# Side-chain changes in a minibinder designed against a bacterial thioesterase

The starting design was a 68-residue minibinder, modelled with its second strand lying along a strand of its target, a bacterial thioesterase.

Target sequence: MDTGTAQMKIDYSKIVKKEFDFIRSINSRWRDMDVIGHINNETLLSYFEDVRVKYFSSLGFNINSSNVSKSVILAGMKIDYLLQANYPDNYEVGCRIIRVGNKSFDLLSVIFKEGSDRPVVGGVFSIVCFDYIEQKTILVPNNVRGYLNPL

Starting design: DDDDDDDDAGGVVVTATAVAKFPFKGPDGEELVREFRIEVNISYDDPDAERLAEQAVRTALRHYRRFL

Co-folded model of the target and the binder:
């Protein structure tokens, strides 16, 4: 079992949008809907990914999957589906670094209903800083450490 | 009592977890392994919640190769 930090339960009642240093809007599409009328959980994972990629690029990581040196590996995730998402609806996805280690950090990302602090889905993503050319873990860049905003 | 929240896992209905290992080749051609860990929790009532949680885990595993 982990050292305790990775097992911490997120109290989503205390999560507010203004604490996220990176937020992007996502508009749901008719094709995102399952046969019951809800946005399927697979699509919600893609919303996280779309925004996460932009966030990491904004931090200076190389997101190209080949022959890149300053990059990341997704080493795990804990996803909490709190409410069913519906079509048509719009969402805002926030990203926030909540833990920084030597060579890894944890990203909290939350999908909010647009115009609201009401979380629909939350996720903690375990990120390892990695050099794909050398196939080795690397230290978390100093500028990234400056974005740490713990819970 | 219907409102007893102290006994639950924060309203979680279903949990699904997996740990998977994905092989890849290192720069010298050696066989290396990356580990991926996932936990999915669903907190809303749905008669298919167990299937949806398992599907979310499978989806996440399918996307792992995208290193993000």
């Amino acid at each position: 079992m982990d050292t305790g930090t990775a097992q911490m339960k997120i109290d989503y009642s205390k999560i507010v949008k203004k604490e996220f240093d990176f937020i992007r809007s996502i508009n749901s599409r008719w094709r995102d809907m399952d046969v019951i009328g809800h946005i399927n959980n697979e699509t919600l994972l893609s919303y996280f990914e779309d925004v996460r990629v932009k966030y990491f690029s904004s931090l200076g990581f190389n997101i190209n999957s080949s022959n890149v040196s300053k990059s990341v590996i997704l080493a795990g995730m804990k996803i909490d589906y709190l409410l069913q998402a519906n079509y048509p609806d719009n969402y805002e996805v926030g990203c926030r670094i909540i833990r920084v280690g030597n060579k890894s950090f944890d990203l909290l990302s939350v999908i909010f209903k647009e115009g609201s602090d009401r979380p629909v889905v939350g996720g903690v993503f375990s990120i390892v800083c990695f050099d794909y050319i050398e196939q080795k873990t690397i230290l978390v860049p100093n500028n990234v450490r400056g974005y740490l905003n713990p819970l | 009592d219907d409102d007893d929240d102290d006994d639950d896992a924060g309203g979680v209905v279903v949990t699904a977890t997996a740990v998977a290992k994905f092989p890849f080749k290192g720069p010298d051609g050696e066989e290396l392994v990356r580990e991926f860990r996932i936990e999915v929790n669903i907190s809303y009532d749905d008669p298919d919640a167990e299937r949806l949680a398992e599907q979310a885990v499978r989806t996440a595993l399918r996307h792992y190769r995208r290193f993000l």

Binder residues Arg37, Glu39, Asn41 and Ser43 formed a ladder of backbone hydrogen bonds with target Ala75, Met77, Ile79 and Tyr81. Alongside it, binder Phe36 and Ile38 met target Met77, while binder Val40, Ile42 and Tyr44 gathered around target Tyr81. The binder's helix and the following loop reached a target helix, forming salt bridges with its Glu42 and Glu49.

All structures and binding effects described here were predicted by computation rather than measured. Below, residues belong to the binder unless assigned to the target.

## 1. p.Ile38Val and p.Gln55Arg

With p.Ile38Val and p.Gln55Arg, predicted affinity was higher than for the starting design, and the variant became the current lead. The smaller Val38 still rested against target Met77. In the helix, Gln55 had only grazed target Glu42, whereas Arg55 formed a salt bridge with it. Charge pairing plausibly explained the gain, although neither change was tested alone.

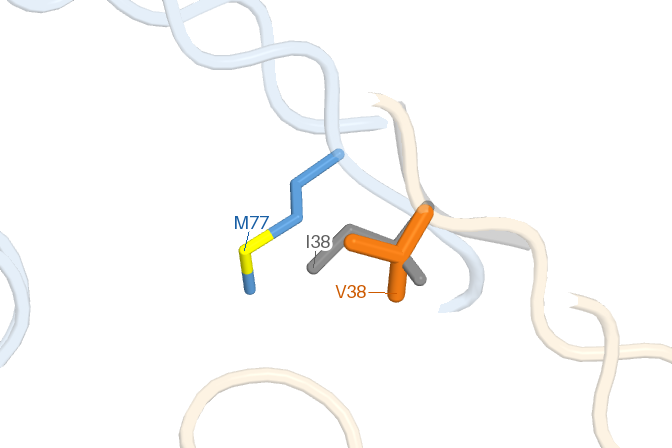
The p.Ile38Val change beside target Met77, with the old side chain in gray, the new one in orange and the target in blue. The close-ups each come from a single predicted structure, whose polar contacts are dashed; some don't hold up in repeat predictions, and the text doesn't count them.

## 2. p.Ala18Gly and p.Leu68Val

The variant carrying p.Ala18Gly and p.Leu68Val outperformed the current lead in silico, and both changes were kept. Position 18, in the first strand, had no stable target contact before or after, and the terminal Val68 merely brushed target Leu74. Elsewhere, Tyr64 gained a hydrogen bond to that leucine's backbone and Asn41 settled against target Asp80, while Arg66 lost its salt bridge to target Glu49. The benefit may therefore have been indirect.

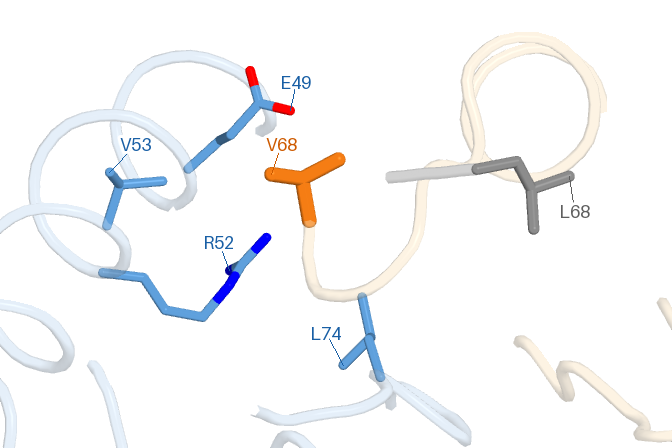
The p.Leu68Val change near target Glu49, Arg52, Val53 and Leu74, with the old binder superimposed on the new pose.

## 3. p.Glu39Lys and p.Tyr44Pro

Predicted affinity was far lower with p.Glu39Lys and p.Tyr44Pro. Lys39 preserved the strand pairing but placed a positive charge beside target Lys78. In the loop, Pro44 retained neither the tyrosine's hydrogen bond to target Asn41 nor its packing against target Tyr81, Leu83 and Gln84. Losing this aromatic anchor was a likely cause, perhaps compounded by charge repulsion.

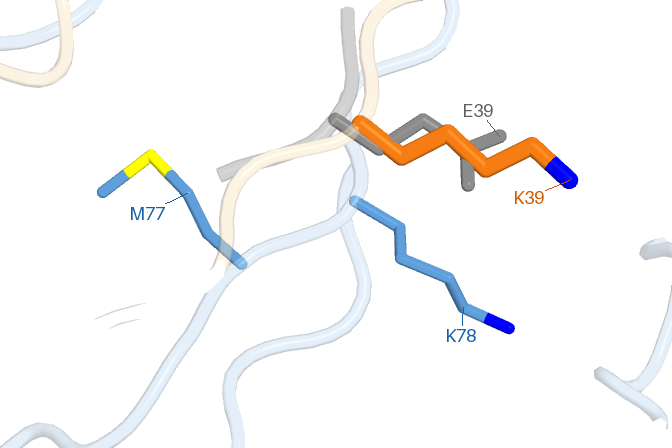
The p.Glu39Lys change with target Met77 and Lys78.

## 4. p.Glu30Arg and p.Glu50Pro

Introducing p.Glu30Arg and p.Glu50Pro left predicted affinity about the same, so the current lead stood. Consistent with this, neither position 30 in the second strand nor position 50 in the helix engaged the target in either design.

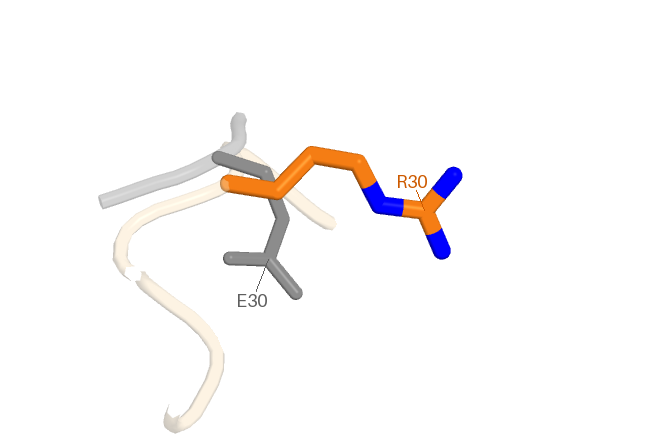
The p.Glu30Arg change, with no target residue near enough to draw.

## 5. p.Val12Pro and p.Phe22Val

Together, p.Val12Pro and p.Phe22Val gave higher predicted affinity and were carried forward. Neither the loop position 12 nor the first-strand position 22 held a target contact before or after. Tyr64, however, left target Leu74 to lie against target Leu45 and Glu49 and hydrogen-bond to the backbone of target Ser46, while Phe36 lost contact with target Met77. An adjustment of the binder's fold may have seated the tyrosine more favorably.

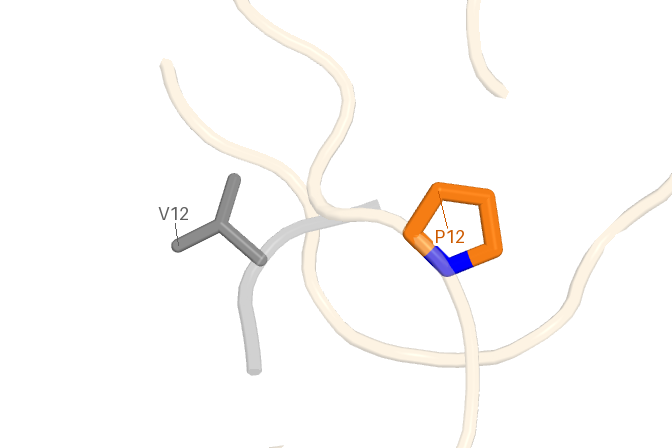
The p.Val12Pro change, with the old binder superimposed on the new pose and no target residue in drawing range.

## 6. p.Val40Pro and p.Val68Asn

The variant with p.Val40Pro and p.Val68Asn underperformed severely in silico. In the current lead, Val40 lay against target Tyr81, and Val68 against target Phe56 and Val72. The variant could not be placed reliably, so its contacts were unknown. Proline lacks a backbone NH and may have distorted the pairing strand, while asparagine seemed ill suited to a nonpolar patch.

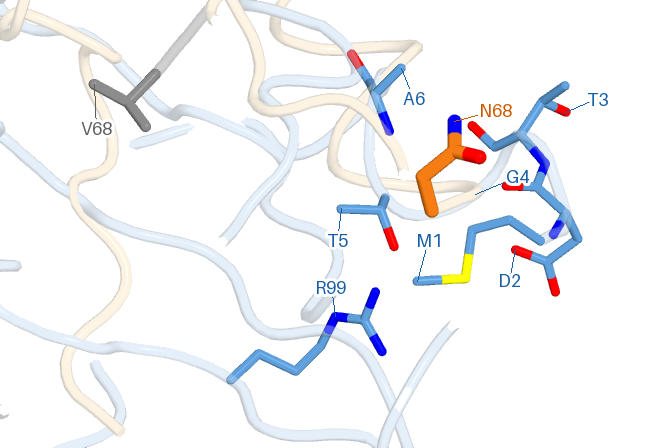
The p.Val68Asn change, with the variant superimposed on the earlier pose and target Met1 to Ala6 and Arg99 drawn.

## 7. p.Val19Thr and p.His63Ile

Predicted affinity was essentially unchanged by p.Val19Thr and p.His63Ile, and neither was adopted. Both sites, in the first strand and the helix respectively, remained without lasting target contacts. The backbone of Val68 lost its hydrogen bond to target Arg52 at no evident cost.

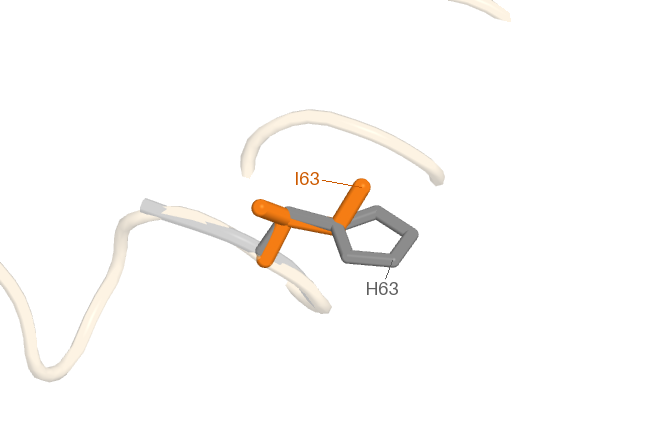
The p.His63Ile change, with no target residue close enough to show.

## 8. p.Lys25Arg and p.His63Ile

Pairing p.Lys25Arg with p.His63Ile roughly matched the current lead in silico and did not replace it. Arginine, like lysine, only skimmed target Gln135, and position 63 again stayed out of contact. Conserving a charge at the rim presumably altered little.

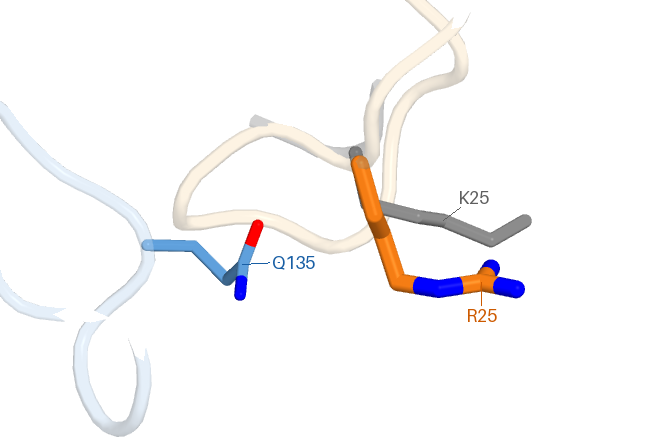
The p.Lys25Arg change beside target Gln135.

## 9. p.Lys25Arg, p.Asp28Asn and p.Phe67Gly

Predicted affinity was higher with p.Lys25Arg, p.Asp28Asn and p.Phe67Gly, and all three entered the current lead. Position 25 still grazed target Gln135, position 28 remained unengaged, and Gly67 kept the backbone hydrogen bond that phenylalanine had made with target Leu74. Val68 lost contact with target Phe56. These contacts did not explain the gain, although glycine might have eased strain in the terminal loop.

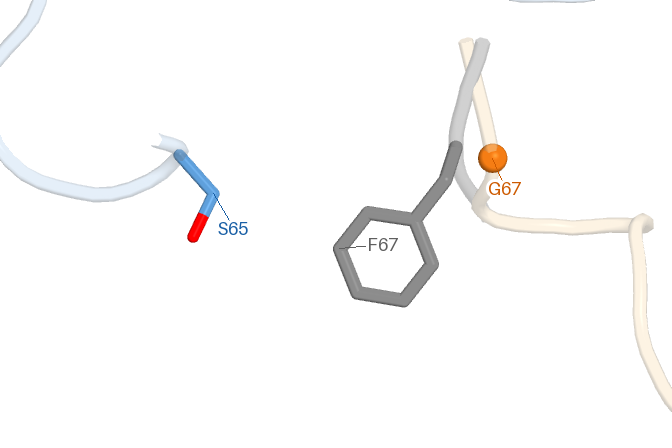
The p.Phe67Gly change near target Ser65.

## 10. p.Ala60Tyr and p.Val68Met

The combination of p.Ala60Tyr and p.Val68Met underperformed in silico. Where alanine had scarcely reached the target, Tyr60 contacted target Asn41, Leu45, Met77 and Ile79 and hydrogen-bonded to target Tyr81. Met68 added contact with target Ile63. Yet Tyr44 lost its hydrogen bond to target Asn41, and Arg55 its salt bridge, suggesting that the bulky ring displaced more useful interactions.

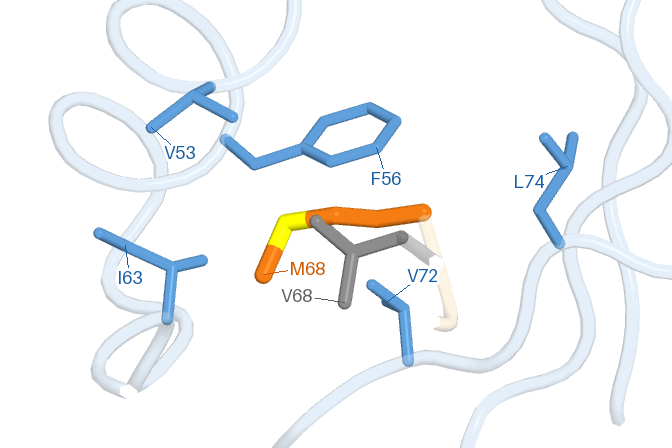
The p.Val68Met change among target Val53, Phe56, Ile63, Val72 and Leu74.

## 11. p.Tyr44Asn and p.Tyr64Ala

With p.Tyr44Asn and p.Tyr64Ala, predicted affinity was much lower. Tyr44 had spanned target Tyr81 to Gln84 and bonded to target Asn41, but asparagine reached only target Leu83. Ala64 gave up the tyrosine's hold on target Leu45, Ser46, Glu49 and Met77. A restored salt bridge between Arg66 and target Glu49 apparently could not compensate for the missing rings.

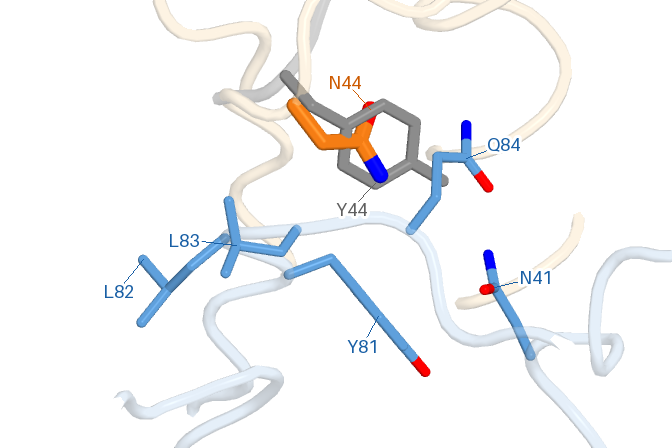
The p.Tyr44Asn change with target Asn41 and Tyr81 to Gln84.

## 12. p.Ile42Tyr, p.Tyr64Arg and p.Val68Ala

A variant bearing p.Ile42Tyr, p.Tyr64Arg and p.Val68Ala underperformed by a wide margin in silico. Tyr42 stayed against target Tyr81 and bonded to target Asn41, but Tyr44 lost that same partner and Arg55 lost its salt bridge. Arg64 found no stable contact, even with the acidic target Glu49, and Ala68 only brushed target Val72. Poorer packing by the terminal loop probably contributed.

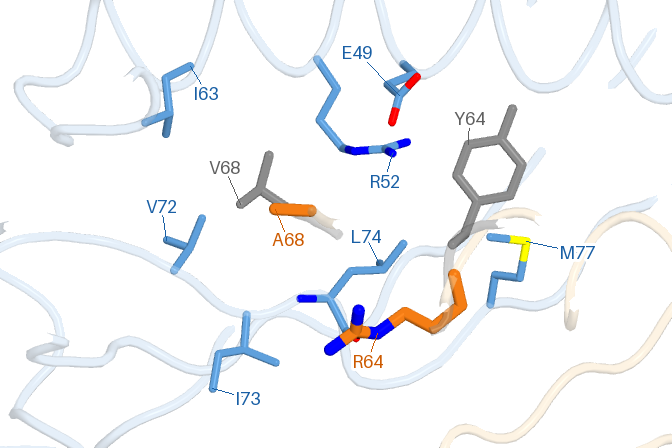
The p.Val68Ala and p.Tyr64Arg changes near target Glu49, Arg52, Val72, Leu74 and Met77.

## 13. p.Tyr64Asn and p.Val68Gln

The changes p.Tyr64Asn and p.Val68Gln lowered predicted affinity. Asn64 lost the tyrosine's contacts and merely skimmed target Leu74. Gln68 exchanged the bond to target Arg52 for one to target Ser71 and lay against target Ile63 and Val72. Its new contacts seemed insufficient to offset the lost aromatic surface.

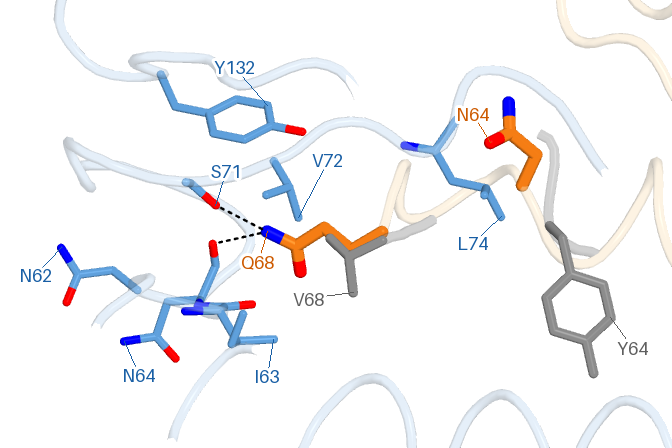
The p.Val68Gln and p.Tyr64Asn changes near target Ile63, Ser71, Val72 and Leu74.

## 14. p.Leu61Phe and p.Tyr64Ala

Lower predicted affinity followed p.Leu61Phe and p.Tyr64Ala. Neither residue at helix position 61 engaged the target, and Ala64 no longer held the target helix. Arg37 also lost its backbone bond to target Ala75. Removal of the tyrosine was the likelier cause, though it was not isolated.

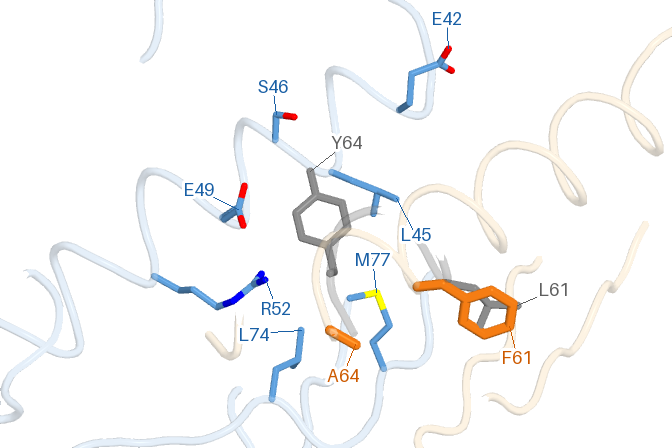
The p.Tyr64Ala and p.Leu61Phe changes near target Leu45, Ser46, Glu49, Leu74 and Met77.

## 15. p.Arg25Ser and p.Val40Ile

The variant with p.Arg25Ser and p.Val40Ile performed on a par with the current lead in silico and was not retained. Ile40 kept contact with target Tyr81 and extended to target Ile79. Ser25 remained marginal to target Gln135, and Pro27 lost its contact there. Position 40 appeared to accommodate a slightly larger branched side chain.

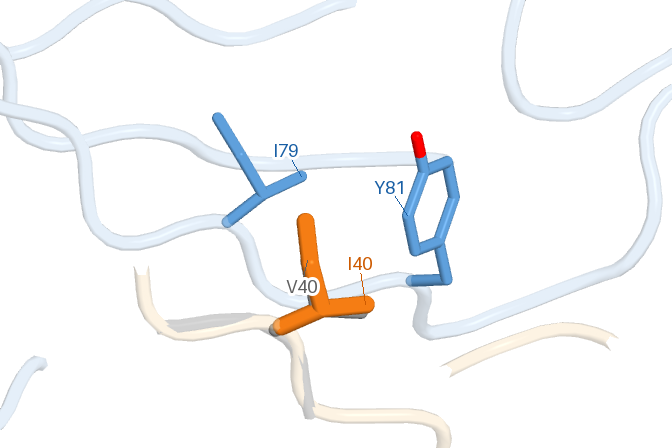
The p.Val40Ile change with target Ile79 and Tyr81.

## 16. p.Arg34Trp and p.Val68Met

Predicted affinity was lower after p.Arg34Trp and p.Val68Met. Trp34 rested on target Ile73, which arginine had only grazed. Met68 reached target Ile63 and Val72 but lost the backbone bond to target Arg52. Since variant 7 had shed that bond without penalty, the contacts offered no clear explanation.

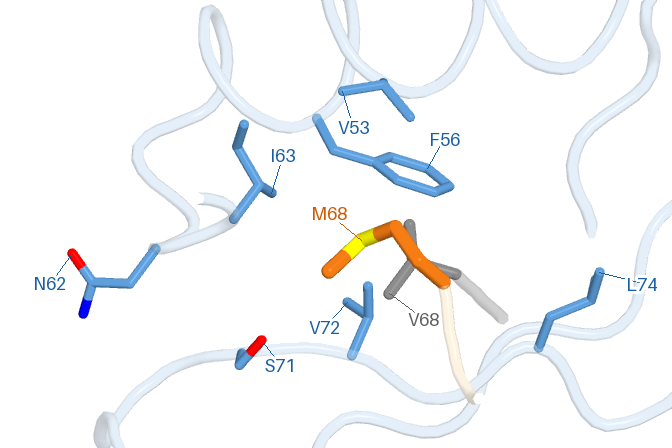
The p.Val68Met change near target Phe56, Ile63, Ser71, Val72 and Leu74.

## 17. p.Glu35Leu and p.Ala60Met

Combining p.Glu35Leu and p.Ala60Met made no appreciable difference to predicted affinity, and the current lead remained. Position 35 still only brushed target Ala75. Met60 reached target Leu45, Met77 and Ile79 without the polar losses seen with Tyr60. A flexible chain may have fitted more easily than a ring, but the added packing brought no evident benefit.

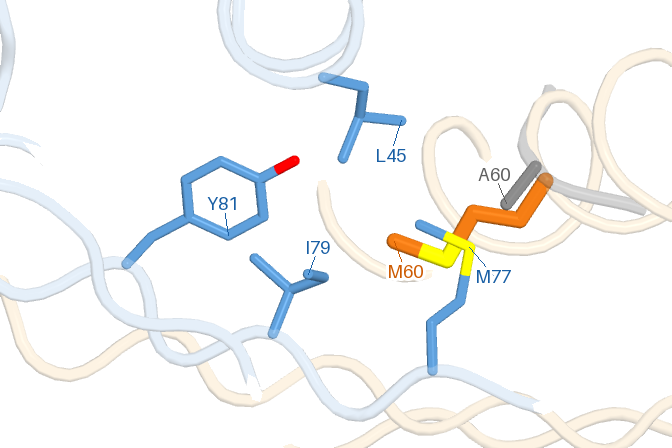
The p.Ala60Met change among target Leu45, Met77, Ile79 and Tyr81.

## 18. p.Leu52Gln and p.Tyr64Leu

With p.Leu52Gln and p.Tyr64Leu, the binder greatly underperformed in silico. Helix position 52 stayed at the fringe, near target Asn41, while Leu64 kept none of the tyrosine's contacts. Hydrophobicity alone thus seemed inadequate at position 64, even with Arg66 again paired to target Glu49.

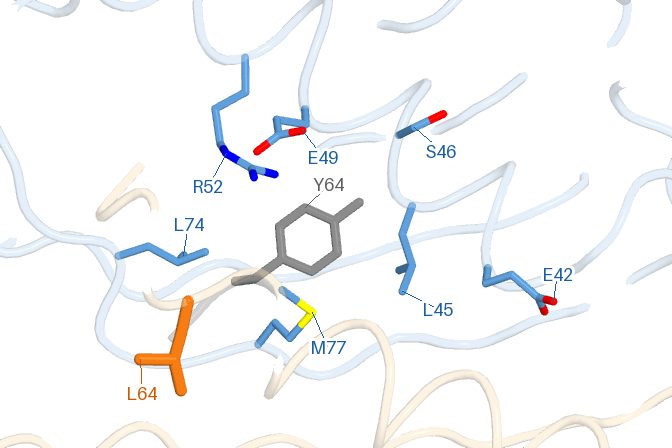
The p.Tyr64Leu change near target Leu45, Ser46, Glu49 and Met77.

## The final design and the target's preferences

Variant 9 was the best overall, with far higher predicted affinity than the starting design. It carried p.Val12Pro, p.Ala18Gly, p.Phe22Val, p.Lys25Arg, p.Asp28Asn, p.Ile38Val, p.Gln55Arg, p.Phe67Gly and p.Leu68Val.

Final design: DDDDDDDDAGGPVVTATGVAKVPFRGPNGEELVREFRVEVNISYDDPDAERLAERAVRTALRHYRRGV

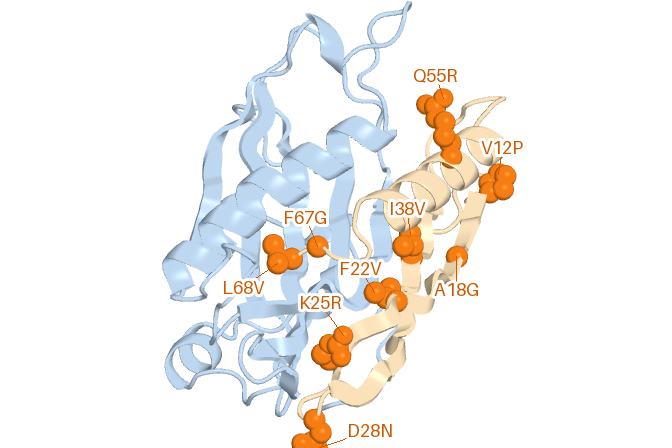
The final complex, with the target in pale blue, the binder in pale orange and side chains differing from the start as orange spheres.

The predictions favored a binder whose residues 37 to 43 paired backbone to backbone with target Ala75 to Tyr81, supported by nonpolar side chains: phenylalanine at 36, valine at 38, valine or isoleucine at 40, and isoleucine at 42. They also favored tyrosines at 44 and 64, each combining broad packing with a hydrogen bond. Every variant that replaced either fared worse, although always alongside other changes. Arginine at 55 complemented target Glu42, and a terminal Gly67 and Val68 suited the surface around target Val72 and Leu74.

The same predictions counseled against proline in the pairing strand, an aromatic ring at 60 and the tested replacements of Val68, though none was examined alone. Extra contacts from larger side chains did not by themselves signal higher predicted affinity, and the favored designs kept the strand pairing and both tyrosines intact.